Residue choices in a minibinder against a Pseudomonadota carrier domain

The most distinctive residue of this site is a serine: in carrier domains, the conserved serine at the start of a helix holds the phosphopantetheine arm. The target is a carrier domain-containing protein from Pseudomonadota, and the binder is a minibinder of 94 residues. Every structure here is a prediction, and every verdict on binding rests on how those modelled interfaces are judged; nothing is measured.

Target sequence: MSARELWLKQALSELLEVDAAQISVTQTFAEQGVDSLIGLRLTRKLEDALGVEVDLEWLFDHPSIHALAQFLDSRFGALDATPSRMDHQRRIDA
Starting binder: GARERLEAFLDIVVYQLLAANGLEPSPRVRELLAVLKSVVRDPGATDEDFFLAAKNILRRIRKEQRGGPRRLSPEDVEKMAKQLLRAYRRARAQ

Predicted starting complex, target first:
Amino acid sequence: MSARELWLKQALSELLEVDAAQISVTQTFAEQGVDSLIGLRLTRKLEDALGVEVDLEWLFDHPSIHALAQFLDSRFGALDATPSRMDHQRRIDA
Amino acid sequence: GARERLEAFLDIVVYQLLAANGLEPSPRVRELLAVLKSVVRDPGATDEDFFLAAKNILRRIRKEQRGGPRRLSPEDVEKMAKQLLRAYRRARAQ
């Protein structure tokens, strides 16, 4: 699961007030109970995070977390997956 | 009541703006107008929700104008959205 998908999953869990584990990245927003108001509020969260205007139309054209994440990554670049695991590898032989 | 009058006003504003620019109401404009009306009807909606929905329609109309001397600027979108927001706030105060 990409960092963008994880971010969207967490954002949507907050808006729908459900556990993030209940959020599917492949089901449509509509299938998961996202109405117009929740969709607008998701665009606000995205605008705040990206620092640019976000169109509600993007959710219409990319109607799942997976599809929207691919679009956002193609347009703004993938979110960085931090390679913080290096510390754990160095400790193996101690 | 006040909400029904606001919805009628929103139709007039949007359709007159389209007509002034020689545009037909596209499916996407109709869809975004439905979103704006759903915000008007939802008692849980905020001024911010309405403002964002209004900007979405105006930005879409700007895209459909493509160019020309009467094309809405980003500043025009903001200004018109604020004018619509004032009407929304007045309707809610009744």
């Amino acid at each position: 699961m990409s960092a963008r998908e994880l971010w969207l999953k967490q954002a949507l869990s907050e808006l729908l007030e459900v556990d993030a584990a209940q959020i599917s990245v492949t089901q449509t927003f509509a299938e998961q109970g996202v109405d117009s108001l929740i969709g607008l509020r998701l665009t606000r969260k995205l605008e705040d995070a990206l620092g640019v205007e976000v169109d509600l139309e993007w959710l219409f054209d990319h109607p799942s977390i997976h599809a929207l994440a691919q679009f956002l990554d193609s347009r703004f670049g993938a979110l960085d997956a931090t390679p913080s695991r290096m510390d754990h590898q160095r400790r193996i032989d101690a | 009541g006040a909400r029904e009058r606001l919805e009628a006003f929103l139709d007039i504003v949007v359709y007159q703006l389209l007509a002034a620019n020689g545009l037909e109401p596209s499916p996407r404009v109709r869809e975004l107008l439905a979103v704006l009306k759903s915000v008007v009807r939802d008692p849980g909606a905020t001024d911010e929700d309405f403002f964002l929905a209004a900007k979405n329609i105006l930005r879409r109309i700007r895209k459909e104008q493509r160019g020309g001397p009467r094309r809405l600027s980003p500043e025009d979108v903001e200004k018109m959205a604020k004018q619509l927001l004032r009407a929304y706030r007045r309707a809610r105060a009744q």

The serine is the target's S36. Around it lie a hydrophobic strip (L37, L40, L56, F60), two basic residues (R41, R44) and an acidic group (E47, E53, D55, E57, D61). The starting binder covers this surface with its helices 2 and 3 and the loop between them. In helix 2, V35 packs against S36, L40 and L56, while R28 pairs with E57 and D61. In helix 3, D49 pairs with R41, E48 with R44, and R59 with E53 and D55; L52 and A53 cover L40, and the side chain of N56 hydrogen-bonds to the backbone of L56. In the loop, the backbone of G44 hydrogen-bonds to R41. Each variant below starts from the best design so far, and its edits are kept only if the prediction improves.

In the A45E+R59A variant, the interaction with the target is predicted to be greatly weakened. A45, in the binder's loop, lies only lightly against L37 and R41, whereas R59, in helix 3, holds E53 and D55 through its charge. The model gives no reliable placement for the edited binder. A plausible reason is that alanine has no charge to offer the two acids.

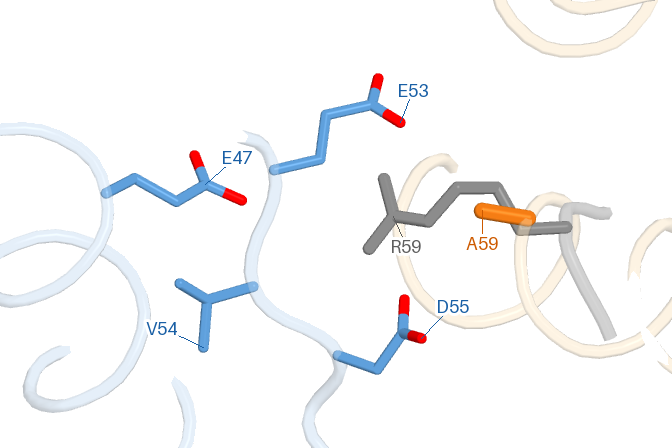
R59A, with the variant laid onto the earlier design's pose, near the target's E47, E53, V54 and D55; the old side chain is gray, the new one orange and the target's residues blue. Only one of the repeated predictions is pictured each time, with dashes for its possible hydrogen bonds; the discussion ignores those that don't recur across predictions.

For the binder carrying E48R+N56I, both in helix 3, the association with the target is predicted to be disfavored relative to the best design so far. E48 forms a salt bridge with R44; R48 still touches R44 but now brings a like charge to it. I56 keeps its packing on L56 and loses the hydrogen bond to that residue's backbone. Repulsion between the two arginines probably contributes, even though D49 now also pairs with R44.

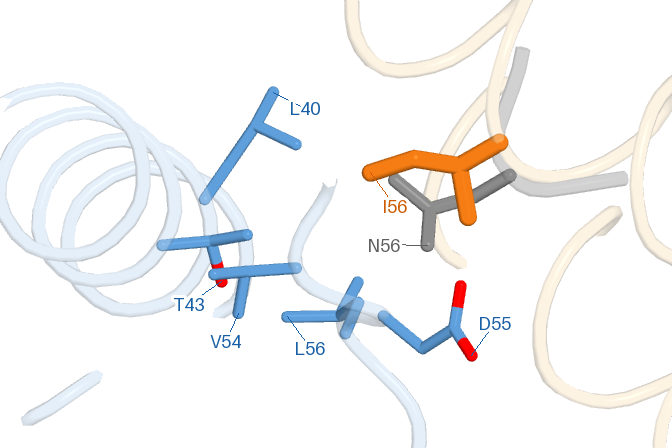
N56I beside the target's L40, T43, V54, D55 and L56.

As a result of E31A+D49E, predicted affinity decreases sharply. A31, in helix 2, still touches F60 as E31 does. In helix 3, E49 keeps the salt bridge with R41 but gives up the contact with L37, and R59 loses both its packing on E53 and its hydrogen bond to the backbone of V54. Glutamate's extra length may fit this spot less well than aspartate, though the pairing leaves the share of each edit open.

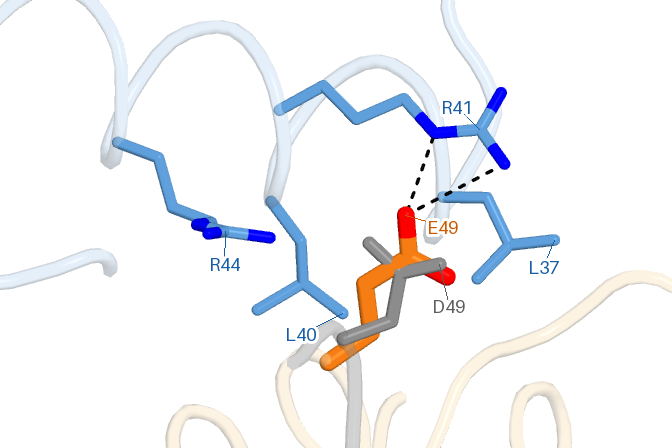
D49E beside the target's L37, L40, R41 and R44.

In the R28H+D42Y variant, the interaction with the target is predicted to be greatly weakened. R28, in helix 2, packs on E57 and F60 and pairs with E57 and D61; H28 keeps no lasting contact. In the loop, Y42 gains packing on L37, but V35 loses S36 and L40, and E31 loses F60. Histidine, shorter and mostly uncharged at neutral pH, is likely a poor substitute for arginine beside these acids.

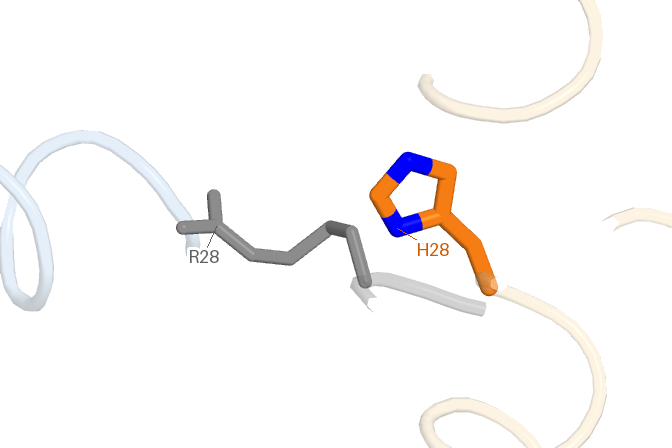
R28H, with the old binder laid onto the new pose; no target residue is close enough to be drawn.

For the binder carrying L32A+L52Y, the association with the target is predicted to be disfavored relative to the best design so far. In helix 3, Y52 reaches more of the target than L52 does, touching L40, T43, R44 and E47 and hydrogen-bonding to E47. In helix 2, however, A32 loses the contact with E57, V35 loses L40, and R59 loses its hydrogen bond to the backbone of V54. The larger tyrosine may disturb its neighbors, which would offset its own gains.

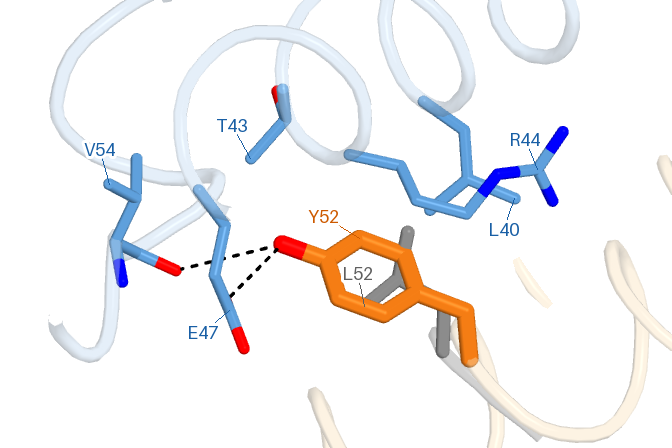
L52Y beside the target's L40, T43, R44, E47 and V54.

As a result of V35F+N56S, predicted affinity drops by a large margin. V35, in helix 2, sits against S36, L40 and L56, and N56, in helix 3, packs on L56 and bonds to its backbone. Neither new side chain can be placed reliably. Phenylalanine is much bulkier than valine and may not fit here, but the shorter serine could matter as well.

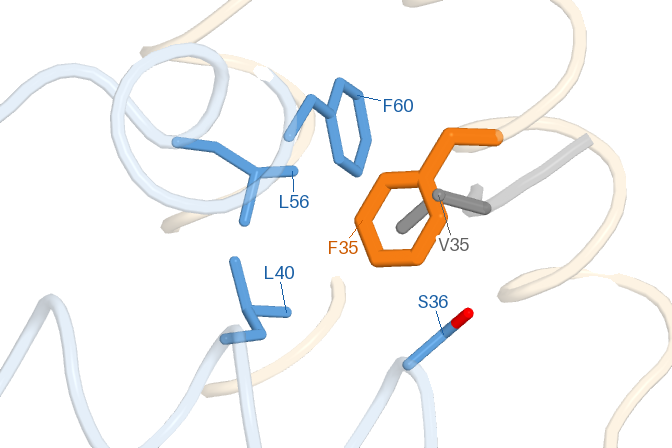
V35F beside the target's S36, L40, L56 and F60.

In the E31Q+E48A variant, the interaction with the target is predicted to be strengthened, and both edits are carried forward. Q31, in helix 2, packs on F60 just as E31 does. In helix 3, A48 gives up the salt bridge with R44 and scarcely meets it, while L52 adds a contact with T43. These contacts do not readily explain a gain that comes with the loss of a salt bridge, and the two edits are not separated.

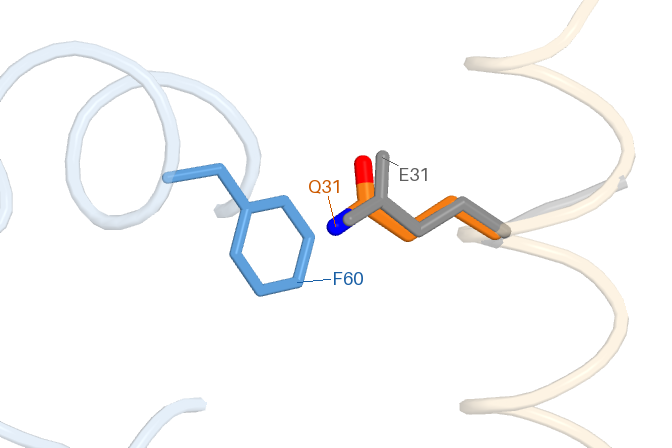
E31Q beside the target's F60.

For the binder carrying Q31A+N56E, the association with the target is predicted to be strongly disfavored relative to the best design so far. Q31 packs on F60 from helix 2, and N56, in helix 3, bonds to the backbone of L56. With the edits, neither position has a dependable placement. Glutamate would put a negative charge near the acidic D55, a likely source of repulsion.

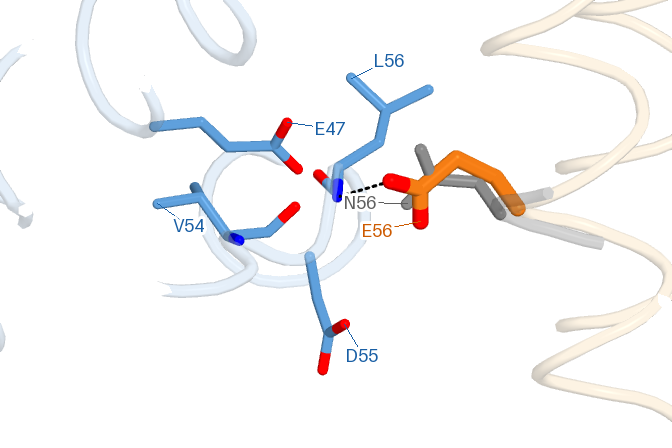
N56E beside the target's E47, V54, D55 and L56.

As a result of R28Y+R59L, predicted affinity decreases. In the best design so far, R28 (helix 2) pairs with D61, and R59 (helix 3) pairs with E47, E53 and D55. Neither Y28 nor L59 holds a lasting contact, and the binder settles in a different pose. Taking two positive charges away from an acidic surface is a reasonable explanation.

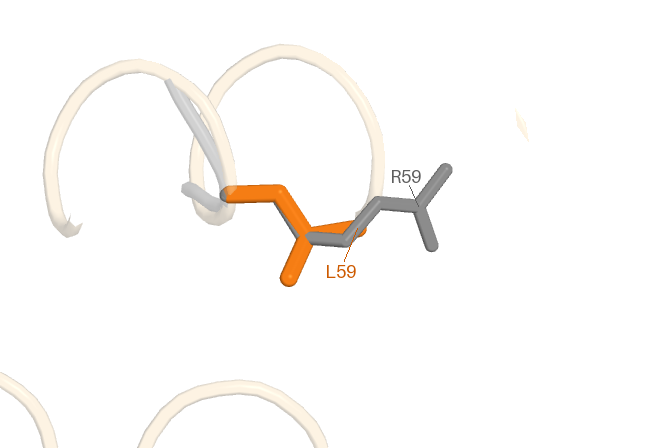
R59L, with the old binder laid onto the new pose; no target residue is close enough to be drawn.

In the L52I+R59T variant, both edits in helix 3, the interaction with the target is predicted to be greatly weakened. I52 keeps R44 but loses L40 and T43, while T59 keeps none of the contacts R59 makes with E47, E53, V54 and D55. Threonine is short and uncharged, so the acids probably lose their partner.

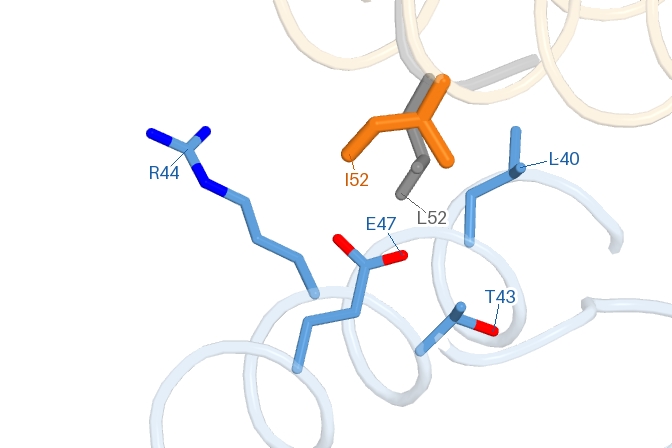
L52I beside the target's L40, T43, R44 and E47.

For the binder carrying R28Q+N56Y, the association with the target is predicted to be disfavored relative to the best design so far. Y56, in helix 3, packs on L40, T43, E47 and L56 and hydrogen-bonds to E47, but the bond to the backbone of L56 is gone. Q28, in helix 2, has no lasting contact, and the salt bridges from R59 to D55 and from K63 to E57 disappear. The lost charge pairing may outweigh what the tyrosine adds.

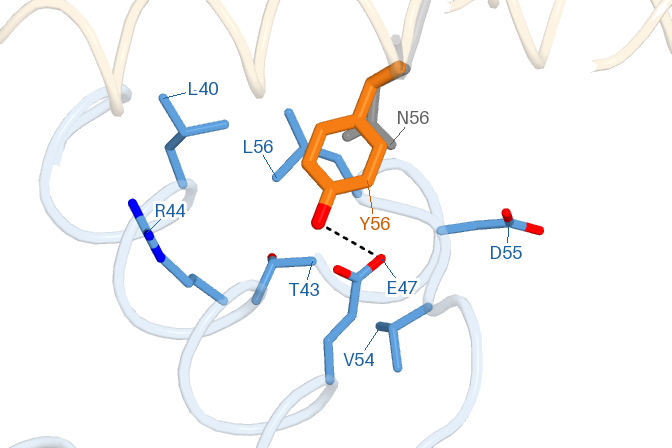
N56Y beside the target's L40, T43, R44, E47, V54, D55 and L56.

As a result of D42L+D49M, predicted affinity falls steeply. D42, in the loop, faces the like charge of D35, while D49, in helix 3, packs on L37 and pairs with R41. The edited side chains have no trustworthy placement. Methionine carries no charge with which to answer R41, which may count for more than any relief at D35.

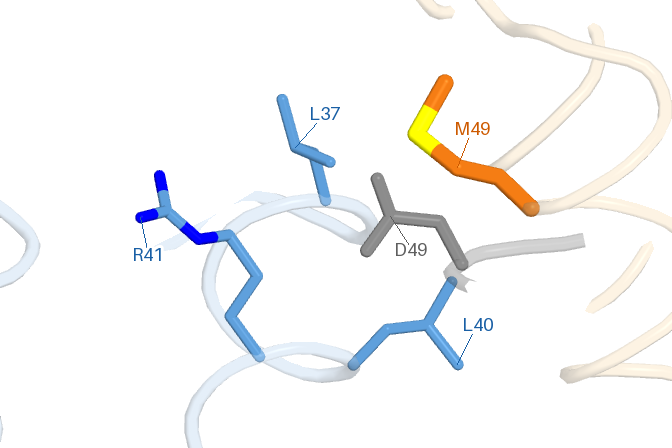
D49M beside the target's L37, L40 and R41.

In the L32F+K63H variant, the interaction with the target is predicted to be greatly weakened. L32, in helix 2, lies lightly against L56, E57 and F60; K63, in helix 3, pairs with D55 and E57. No firm placement emerges for either replacement. Histidine is mostly neutral at neutral pH and so probably serves the two acids less well, though the bulk of F32 may also matter.

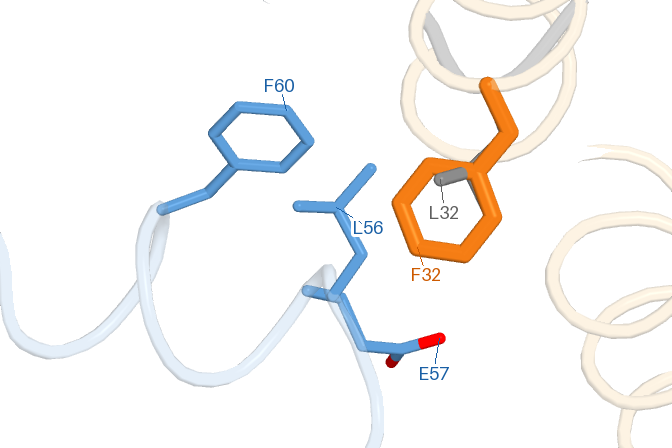
L32F, with the variant laid onto the earlier design's pose, near the target's L56, E57 and F60.

For the binder carrying L52I+R59K, the association with the target is predicted to be disfavored relative to the best design so far, though less severely than with L52I+R59T. K59 retains salt bridges with E53 and D55 but loses E47 and the backbone of V54. I52 keeps L40 and R44 and loses T43. Since I52 is common to both variants, the difference suggests that a positive charge at 59 is worth keeping.

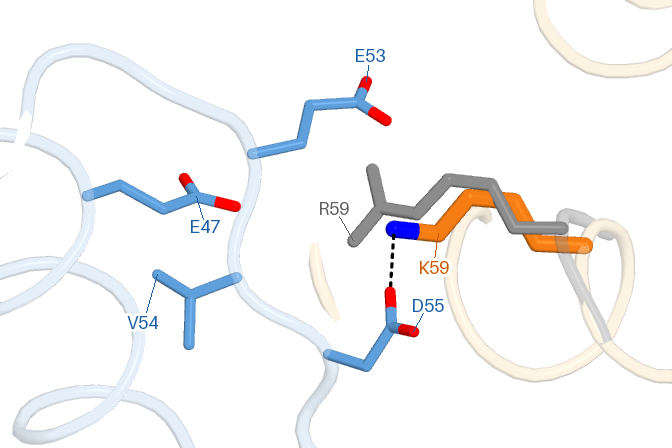
R59K beside the target's E47, E53, V54 and D55.

As a result of A45S+T46V, both in the loop, predicted affinity decreases sharply. A45 lies lightly against L37 and R41, and T46 only grazes R41. The new side chains cannot be placed with confidence, and such slight contacts do not explain so large a loss.

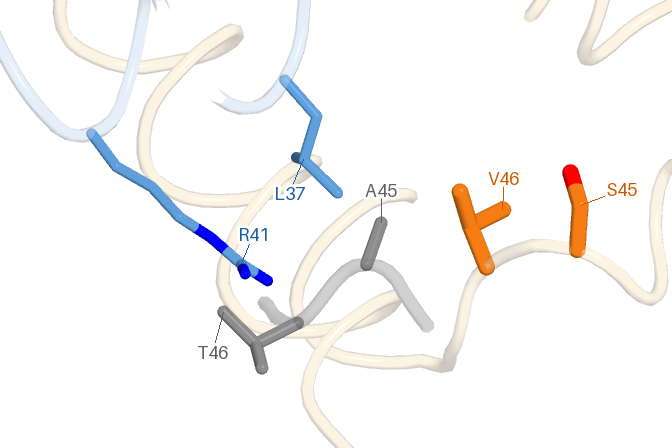
A45S+T46V, with the variant laid onto the earlier design's pose, near the target's L37 and R41.

In the D42F+N56L variant, the interaction with the target is predicted to be weakened. F42, in the loop, moves from facing D35 to packing on L37. L56, in the binder's helix 3, still packs on the target's own L56 but makes no hydrogen bond to its backbone. Leucine's side chain is nonpolar and cannot replace that bond, a likely part of the loss.

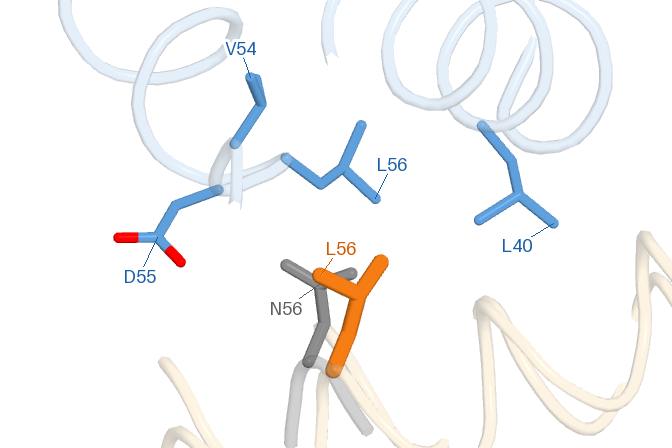
N56L beside the target's L40, V54, D55 and L56.

For the binder carrying L52I+R59N, the association with the target is predicted to be strongly disfavored relative to the best design so far. I52 holds only R44, and N59 no more than brushes E53. New salt bridges from R28 to E57 and from K55 to E53 do not make up the difference. Asparagine is polar but uncharged, and here, as with threonine, the result is poorer than with lysine.

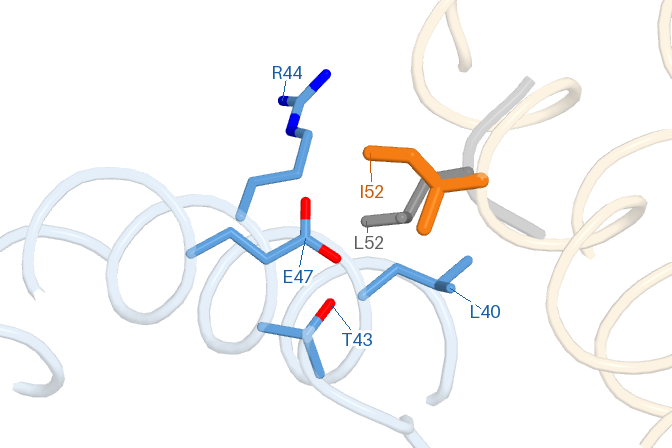
L52I beside the target's L40, T43, R44 and E47.

As a result of R28Y+A53M, predicted affinity holds at about the same level, and the edits are not carried forward. Y28, in helix 2, packs on E57 and D61 and hydrogen-bonds to D61, while M53, in helix 3, reaches L56 as well as L40. L52 loses T43, and N56 loses its packing on L56. Tyrosine's polar hydroxyl may partly stand in for arginine's charge.

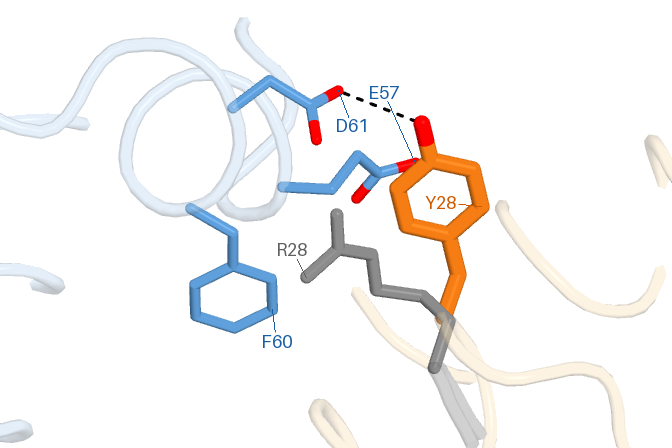
R28Y beside the target's E57, F60 and D61.

In the R66A+R90E variant, the interaction with the target is predicted to be strengthened, and both edits are carried forward. R66, in a loop, and R90, in helix 4, have no lasting contact with the target before or after. R28 gains a salt bridge with E57, while R59 loses the one with E47. The contacts do not explain the improvement.

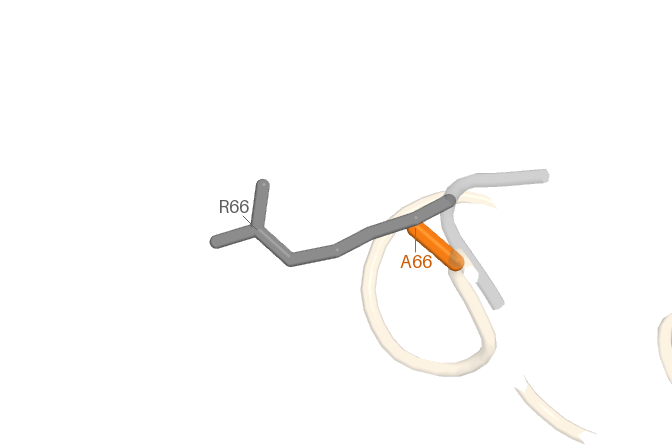
R66A; no target residue is close enough to be drawn.

The overall best is therefore the starting binder with E31Q+E48A+R66A+R90E, predicted to bind better than the start.

Final binder: GARERLEAFLDIVVYQLLAANGLEPSPRVRQLLAVLKSVVRDPGATDADFFLAAKNILRRIRKEQAGGPRRLSPEDVEKMAKQLLRAYREARAQ

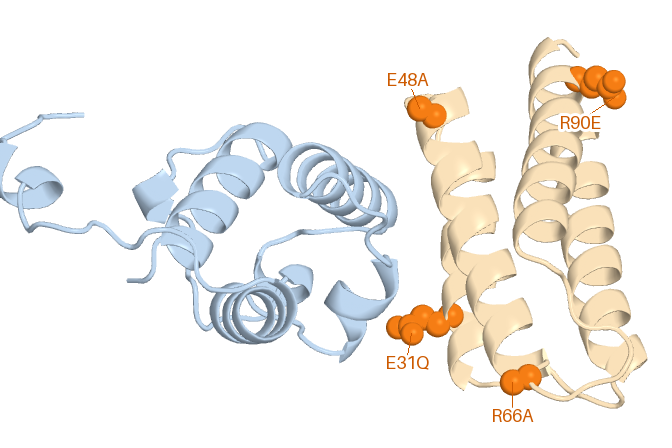
The whole final complex, with the target pale blue, the binder pale orange and the side chains that differ from the start shown as orange spheres.

What this target wants from a binder, as far as the predictions show, is a hydrophobic center flanked by well-placed charges. They favor a compact V35 against S36, L40 and L56, and L52 over L40, T43 and R44; phenylalanine at 35, and tyrosine or isoleucine at 52, appear only in weaker variants. At 56 they favor asparagine, which both packs on L56 and bonds to its backbone: isoleucine, serine, glutamate, tyrosine and leucine all accompany losses. At 59 they favor arginine toward E53 and D55, with lysine a lesser choice and neutral side chains best avoided. Aspartate at 49 suits R41, and lysine at 63 suits the acidic side. Position 28 favors arginine, though tyrosine is tolerated alongside A53M. Glutamine at 31 and alanine at 48 belong to the best design, whereas arginine at 48 sets a like charge against R44. Nearly all of these edits are tested in pairs, so the lessons for single positions remain provisional. The gain from R66A+R90E also suggests that residues away from the interface deserve attention, even when the contacts give no reason.